# Mutations in a minibinder against a bacterial nuclear transport factor 2 family protein

A tryptophan on one of the target's strands, with a histidine two places along, was the landmark of this site. The target was a bacterial protein of the nuclear transport factor 2 family, and the binder was a 63-residue miniprotein. All structures and binding effects here were computed, and only experiments could confirm them.

Target sequence: MTEQDVQDWLDAYGQAWVEGDADQAAALFSDIATYRETPFDDAMRGRGEIREYWQKNAADAQIDVEFSSQVWAVNDDTAIAGWQACFTRKASRTRVELDGTFKLVFSGGSGTLLCMRLEEWWHIRES

Starting binder: MDEEKLRELLEFQFDWFVDTGFDDEAIEPMAAWLARLQKNNGFEDGVYTEEELKERLRERNAQ

Backbone model:
């Protein structure tokens, strides 16, 4: 797994977020993937739960999404990345800025990468 | 978040990053991110300076 492979995956993740497309997001994960919004939270498990989370919390709740990312490290099937996002909350019309990290484990193989585990940590500014 | 909680979070974050293994090149962006995390949690001067964050990451990664 190369740095460019991971960057391509992150670009696809960002595009799903920008378009507000929970189906695109879920397709980036294996059907047995785990997804933790913080390392201390219970995991969402499988594409179905990930899709529902994204639909409710991103696609239905946010507009004017921007996303950028950079790969910091790749070791075997694990990667660490930094990312930045901003969006407007539909309900409050406030602008949100996120500055985050991903720890990602991929299901190996030479084909399309699928994420097996996503853990994130971020800090937030809202105006 | 109080200072003790932030220290616990930072120690967790050092281990969370290091568990993957990374080249020294990653230390700078990781430490910069941790410095911003401290500031955004109300610790303008930080519990650790950015240089201290780099050193802690470096030490753990070498083990």
């Amino acid at each position: 797994m190369t740095e460019q492979d991971v960057q391509d995956w992150l670009d696809a993740y960002g595009q799903a977020w920008v378009e507000g497309d929970a189906d695109q997001a879920a397709a980036l994960f294996s059907d047995i993937a785990t997804y933790r919004e913080t390392p201390f939270d219970d995991a969402m498990r499988g594409r179905g739960e990930i899709r529902e989370y994204w639909q409710k919390n991103a696609a239905d709740a946010q507009i004017d999404v921007e996303f950028s990312s950079q790969v910091w490290a790749v070791n075997d099937d694990t990667a660490i990345a930094g990312w930045q996002a901003c969006f407007t909350r539909k309900a409050s019309r406030t602008r949100v800025e996120l500055d985050g990290t991903f720890k990602l484990v991929f299901s190996g193989g030479s084909g399309t990468l699928l994420c097996m585990r996503l853990e994130e940590w971020w800090h937030i500014r809202e105006s | 978040m109080d200072e003790e909680k932030l220290r616990e979070l930072l120690e967790f974050q050092f281990d969370w990053f290091v568990d993957t293994g990374f080249d020294d090149e990653a230390i700078e962006p990781m430490a910069a991110w941790l410095a911003r995390l401290q500031k955004n949690n109300g610790f303008e001067d930080g519990v650790y300076t950015e240089e201290e964050l780099k050193e802690r990451l470096r030490e753990r990664n070498a083990q």

That tryptophan, target Trp121, met both of the binder's helices. Helix 1 also reached target Pro39, Phe40 and Lys103, while helix 2 ran from target Trp72 toward His123. Each variant was built on and compared with the current lead, initially the starting binder.

## T20L+W33Y+R36N

The modelled interface after T20L+W33Y+R36N was far less stable, and the variant had no reliable pose. In the lead, binder Thr20 lay against target Thr78 and Ile80. Binder Trp33 packed among target Trp72, Trp121 and His123 and hydrogen-bonded to Asp99, which also formed a salt bridge with binder Arg36. Asparagine could not supply that charge, a possible cost, but the mutations were not tested separately.

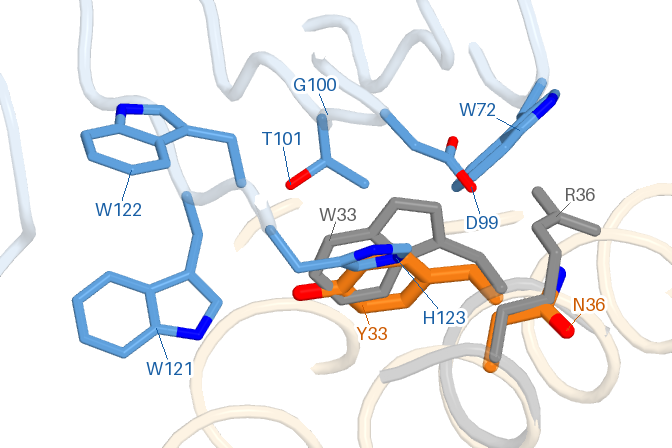
W33Y and R36N laid onto the earlier pose near target Trp72, Asp99 and His123, with old side chains gray, new ones orange and target residues blue. Only one of the repeated predictions is pictured each time, with dashes for its possible hydrogen bonds; the description keeps to bonds found in a majority of the models.

## W16F+W33F

Engineered into the current lead, W16F+W33F was predicted to preserve binding. Binder Phe16 kept the backbone hydrogen bond to target Lys103 but lost tryptophan's bond to Glu119 and its packing on Pro39 and Thr101. In helix 2, binder Phe33 retained most of the old packing without hydrogen-bonding to target Asp99, and binder Asn40 gained a bond to the backbone of target Ile124. The indole hydrogen bonds therefore seemed dispensable in this combination, which was not adopted.

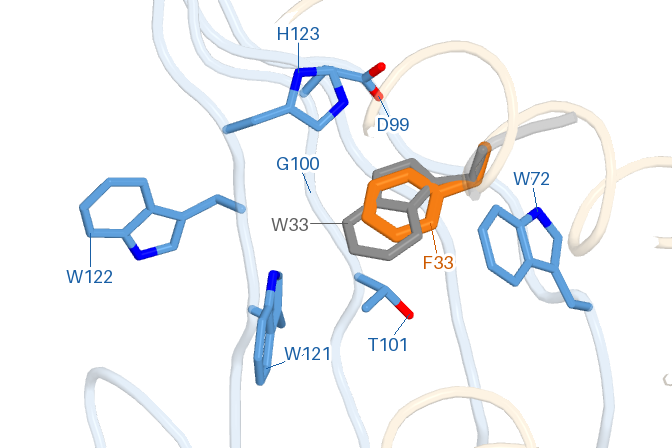
W33F beside target Trp72, Asp99, Trp121 and His123.

## L9K+F22W+N40E

With L9K+F22W+N40E, computed binding came out far weaker than for the current lead, and no dependable pose emerged. Binder Leu9 had packed on target Trp121, loop residue Phe22 had grazed target Ala73, and binder Asn40 had hydrogen-bonded to target His123 and Arg125. New charges at the interface or a bulkier loop could each have been responsible.

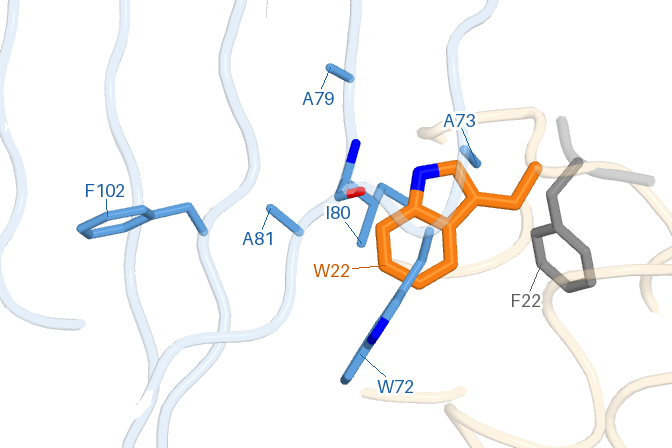
F22W superimposed on the earlier pose near target Trp72, Ala73 and Ile80.

## Q13Y

After Q13Y, the modelled interface was plausibly as stable as before. Tyrosine at this helix 1 position packed on target Trp121, just as glutamine had. The aromatic ring found no new partner, and the lead kept Gln13.

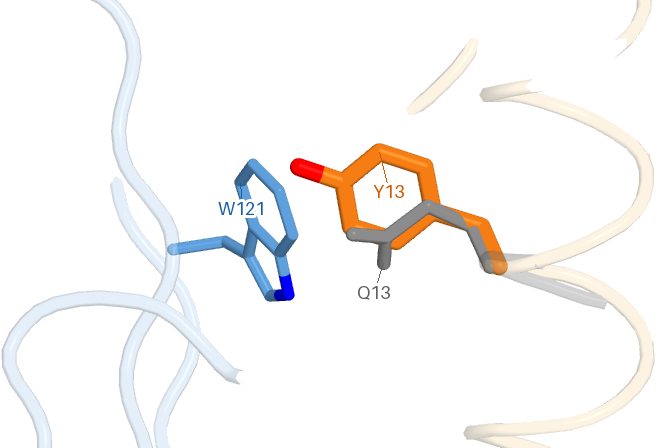
Q13Y next to target Trp121.

## F17V+T20E+P29S

Introducing F17V+T20E+P29S loosened predicted binding and left the pose uncertain. Binder Phe17, Thr20 and Pro29 had together covered a largely nonpolar patch around target Trp72 and Ile80. Shrinking the hydrophobic side chain while adding a charge and a hydroxyl may have suited that patch poorly.

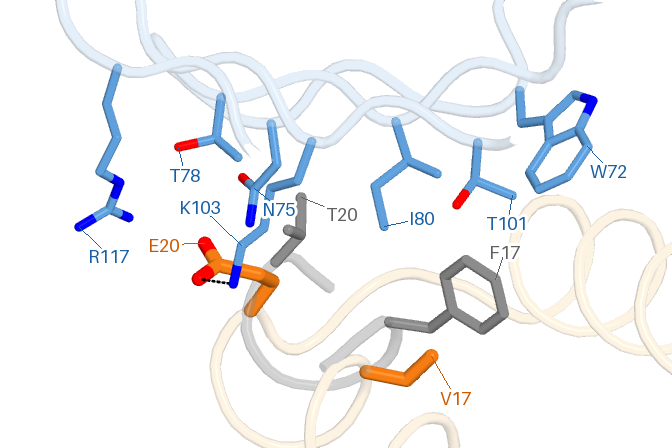
T20E and F17V near target Trp72, Asn75, Thr78 and Ile80.

## F12M+F17E

With F12M+F17E, binding was expected to be far weaker, and the binder could not be placed with confidence. In helix 1, Phe12 had rested on the target loop at Pro39 and Phe40, and Phe17 on target Trp72, Ile80 and Thr101. Burying glutamate against that surface would be costly, although losing the ring at position 12 may also have mattered.

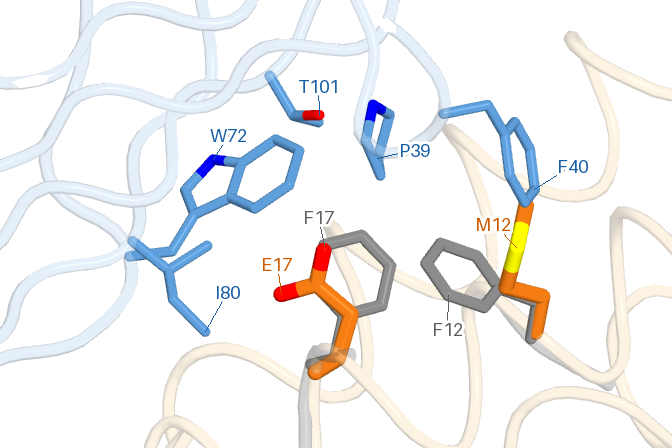
F17E and F12M overlaid on the earlier pose with target Pro39, Phe40, Trp72 and Ile80.

## R36Q

The predicted interface after R36Q was less stable. Binder Arg36 had formed a salt bridge with target Asp99, whereas the shorter, neutral glutamine made no lasting target contact. Binder Trp16 also lost its packing on target Pro39. As a lone mutation, this suggested that the charge pair was worth keeping.

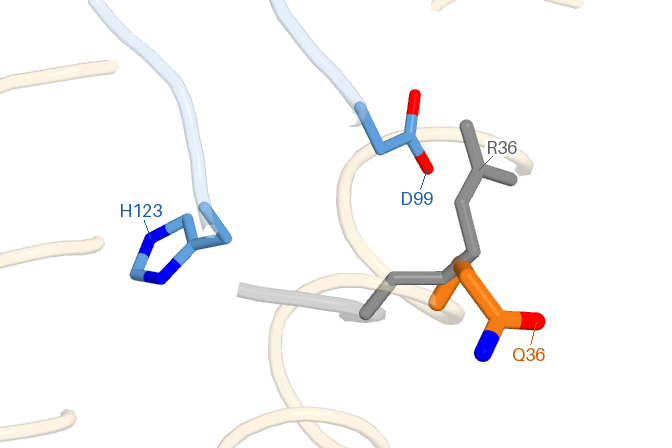
R36Q near target Asp99 and His123.

## L9N

Placed in the current lead, L9N preserved computed binding. Asparagine only brushed target Trp121, where leucine had packed against it, so this helix 1 contact appeared to contribute little. Leu9 was retained.

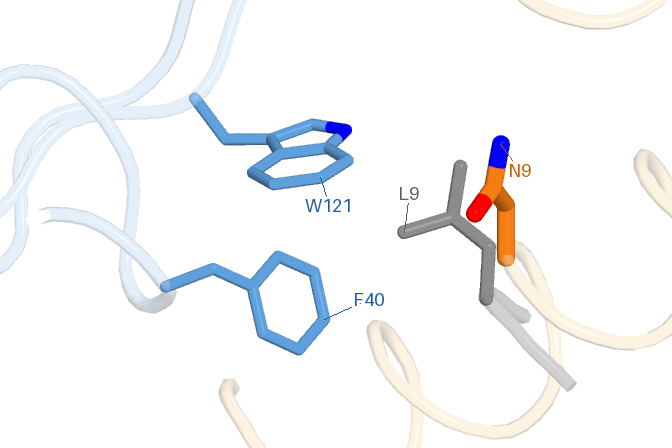
L9N near target Phe40 and Trp121.

## L37Y

With L37Y, predicted binding came out far stronger than for the current lead. Leucine in helix 2 had packed only on target His123. Tyrosine kept that contact, extended the packing to target Trp121 and hydrogen-bonded to it. A longer aromatic side chain with a polar tip seemed well matched to these neighbouring rings. Binder Leu9 also gained packing on target Phe40, and binder Trp33 on target Trp122. This variant became the lead.

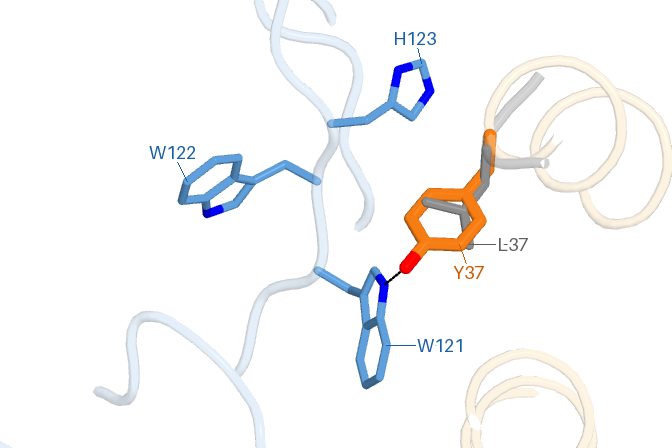
L37Y beside target Trp121, Trp122 and His123.

## F17L+W33F+K39A

The modelled interface after F17L+W33F+K39A was more stable. Binder Leu17 left target Trp72 and only lightly met Ile80 and Thr101. Binder Phe33 gave up the hydrogen bonds to target Asp99 and contact with Trp122 but kept the remaining packing. Binder position 39 had no persistent target contact either way.

Binder Gly21 gained a backbone hydrogen bond to target Asn75, so the smaller side chains may have let the loop settle. No single mutation could be credited, and all three were carried forward.

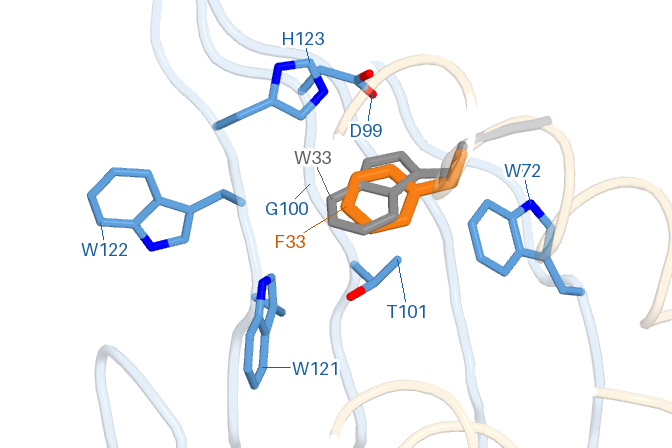
W33F among target Trp72, Asp99, Thr101, Trp121 and His123.

## Q13M+R36F+Y37E

Engineered into the current lead, Q13M+R36F+Y37E greatly loosened predicted binding, leaving no trustworthy pose. The mutations replaced binder Gln13 beside target Trp121, the arginine paired with target Asp99, and the tyrosine spanning target Trp121 and His123. Damage from the latter two would fit the earlier single mutations, though their shares were unknown.

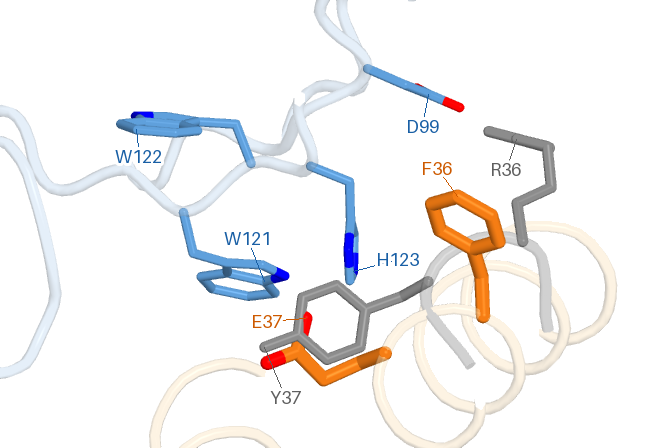
Y37E and R36F near target Asp99, Trp121 and His123.

## D19Y

With D19Y, computed binding was weaker than for the current lead. The binder's loop aspartate had formed a salt bridge with target Lys103, which tyrosine hardly reached. The bond from binder Gly21 to target Asn75 disappeared too, suggesting that the charge pair helped hold the loop in place.

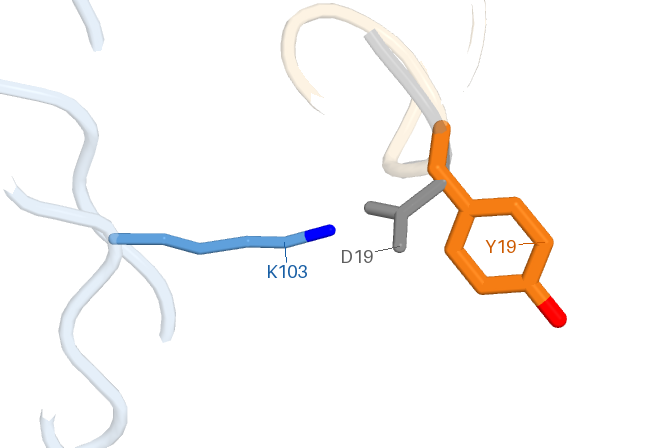
D19Y next to target Lys103.

## W16Y+R36W+Y37I

After W16Y+R36W+Y37I, the interface was predicted to be much less stable, with no well-defined pose. Binder Trp16 had packed broadly on target Pro39, Thr101, Lys103 and Glu119 through Trp121. Besides shrinking that ring, the variant removed the charge facing target Asp99 and the hydroxyl near target Trp121, so the loss could not be assigned to position 16.

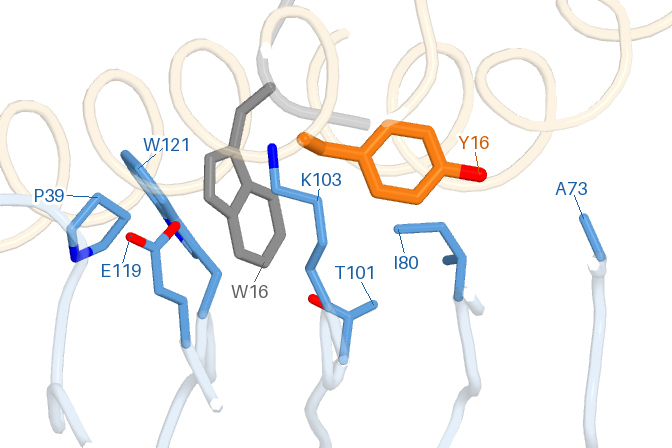
W16Y placed on the earlier pose near target Pro39, Lys103, Glu119 and Trp121.

## F22Y+A26V

Adding F22Y+A26V sharply loosened modelled binding, and the pose became unreliable. In the lead, the binder's loop residue Phe22 packed on target Ala73, Val74, Asn75 and Ile80, while binder Ala26 lay against target Trp72. Both replacements added bulk, so crowding was plausible, as was the cost of burying a hydroxyl.

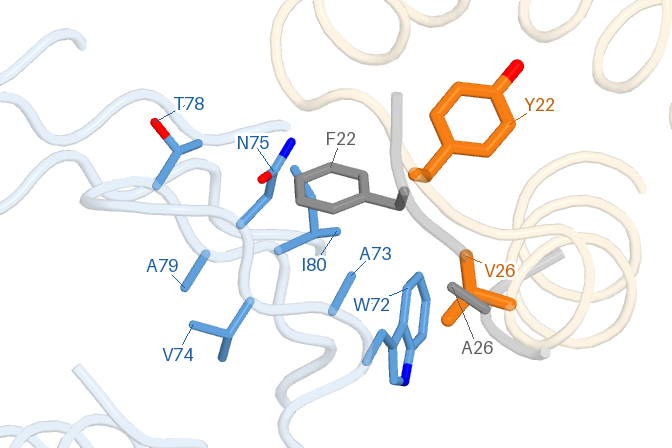
F22Y and A26V beside target Trp72 through Asn75 and Ile80.

## E25S+A35V

With E25S+A35V, predicted binding came out stronger than for the current lead. Neither helix 2 position made a sustained target contact before or after, so the contacts did not explain the gain. Both mutations were carried forward.

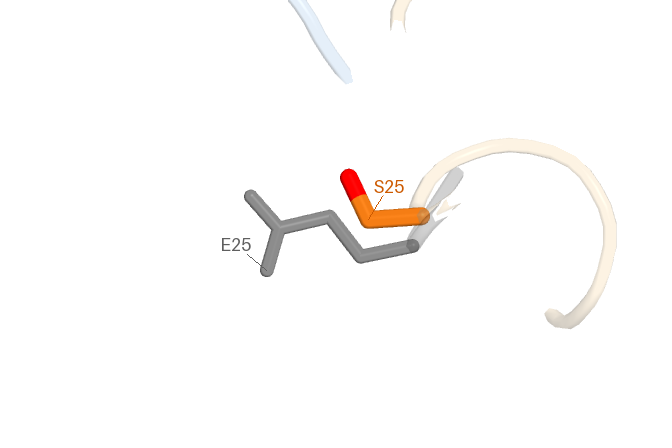
E25S, with no target residue close enough to be drawn.

## I27V+P29L

The computed interface after I27V+P29L was far less stable. Binder position 27 stayed clear of the target, and binder Leu29 packed on target Trp72 as proline had. Elsewhere, binder Phe22 lost contact with target Val74 and Asn75, and binder Gln13 lost a hydrogen bond that it made to target Trp121 in the lead. Changes early in helix 2 may have shifted how the whole binder sat.

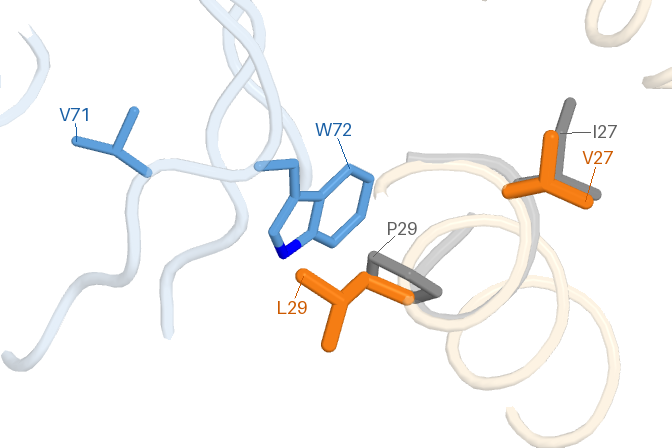
P29L and I27V near target Val71 and Trp72.

## W16H+Y37H

Built into the current lead, W16H+Y37H was expected to loosen binding considerably. Binder His16 kept only the backbone hydrogen bond to target Lys103. Binder His37 still packed on target Trp121 and His123 but lacked tyrosine's hydrogen bond. Binder Gln13 also lost its bond to target Trp121, and binder Thr20 its packing on target Thr78. The small, polar rings probably covered too little of the surface.

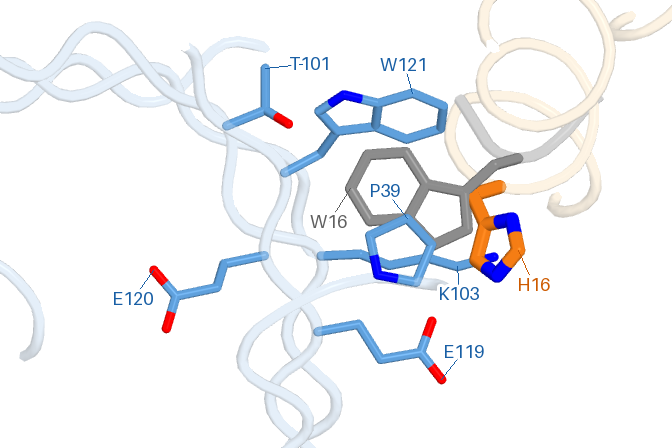
W16H near target Pro39, Thr101, Lys103, Glu119 and Trp121.

## M30F

With M30F, modelled binding came out far weaker than for the current lead. Methionine in helix 2 had packed on target Trp72 and Ile80. Phenylalanine kept Trp72 but traded Ile80 for Thr101, suggesting that a rigid ring fitted this space less well than a flexible chain.

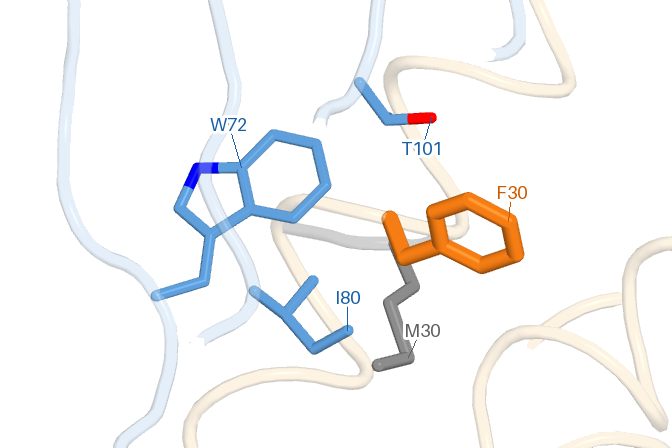
M30F among target Trp72, Ile80 and Thr101.

## The final design

The best design carried F17L+E25S+W33F+A35V+L37Y+K39A. Its interface was confidently modelled, and its predicted binding was far stronger than that of the starting binder.

Final binder: MDEEKLRELLEFQFDWLVDTGFDDSAIEPMAAFLVRYQANNGFEDGVYTEEELKERLRERNAQ

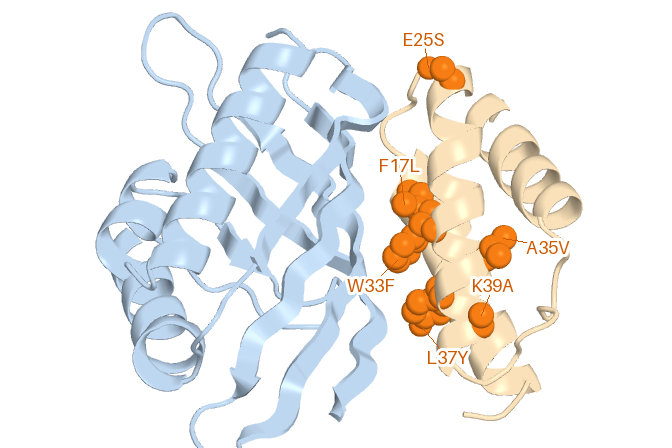
The final complex, with the target pale blue, the binder pale orange and side chains that differ from the start shown as orange spheres.

## What the predictions favored

The predictions favored tyrosine at binder position 37, packing on target Trp121 and His123 and hydrogen-bonding to Trp121. They also favored opposite charges at either side of the site: binder Arg36 for target Asp99, and binder Asp19 for target Lys103. Neutral replacements at either position weakened computed binding.

Around target Trp72 and Ile80, the models preferred nonpolar side chains of the right shape, most clearly methionine at binder position 30. Leu17, Phe22, Pro29 and Phe33 completed that surface, and Trp16 covered the area near target Lys103 and Glu119. Phenylalanine appeared tolerable at binder positions 16 and 33, though it was tested only in combinations. Positions 9 and 13 each accepted a quite different residue in the starting binder.

The changes to avoid were breaking either salt bridge and putting phenylalanine at binder position 30. On weaker evidence from combined mutations, the predictions also disfavored glutamate against the nonpolar patch, histidines at positions 16 and 37, extra bulk at 22 and 26, and replacing Pro29.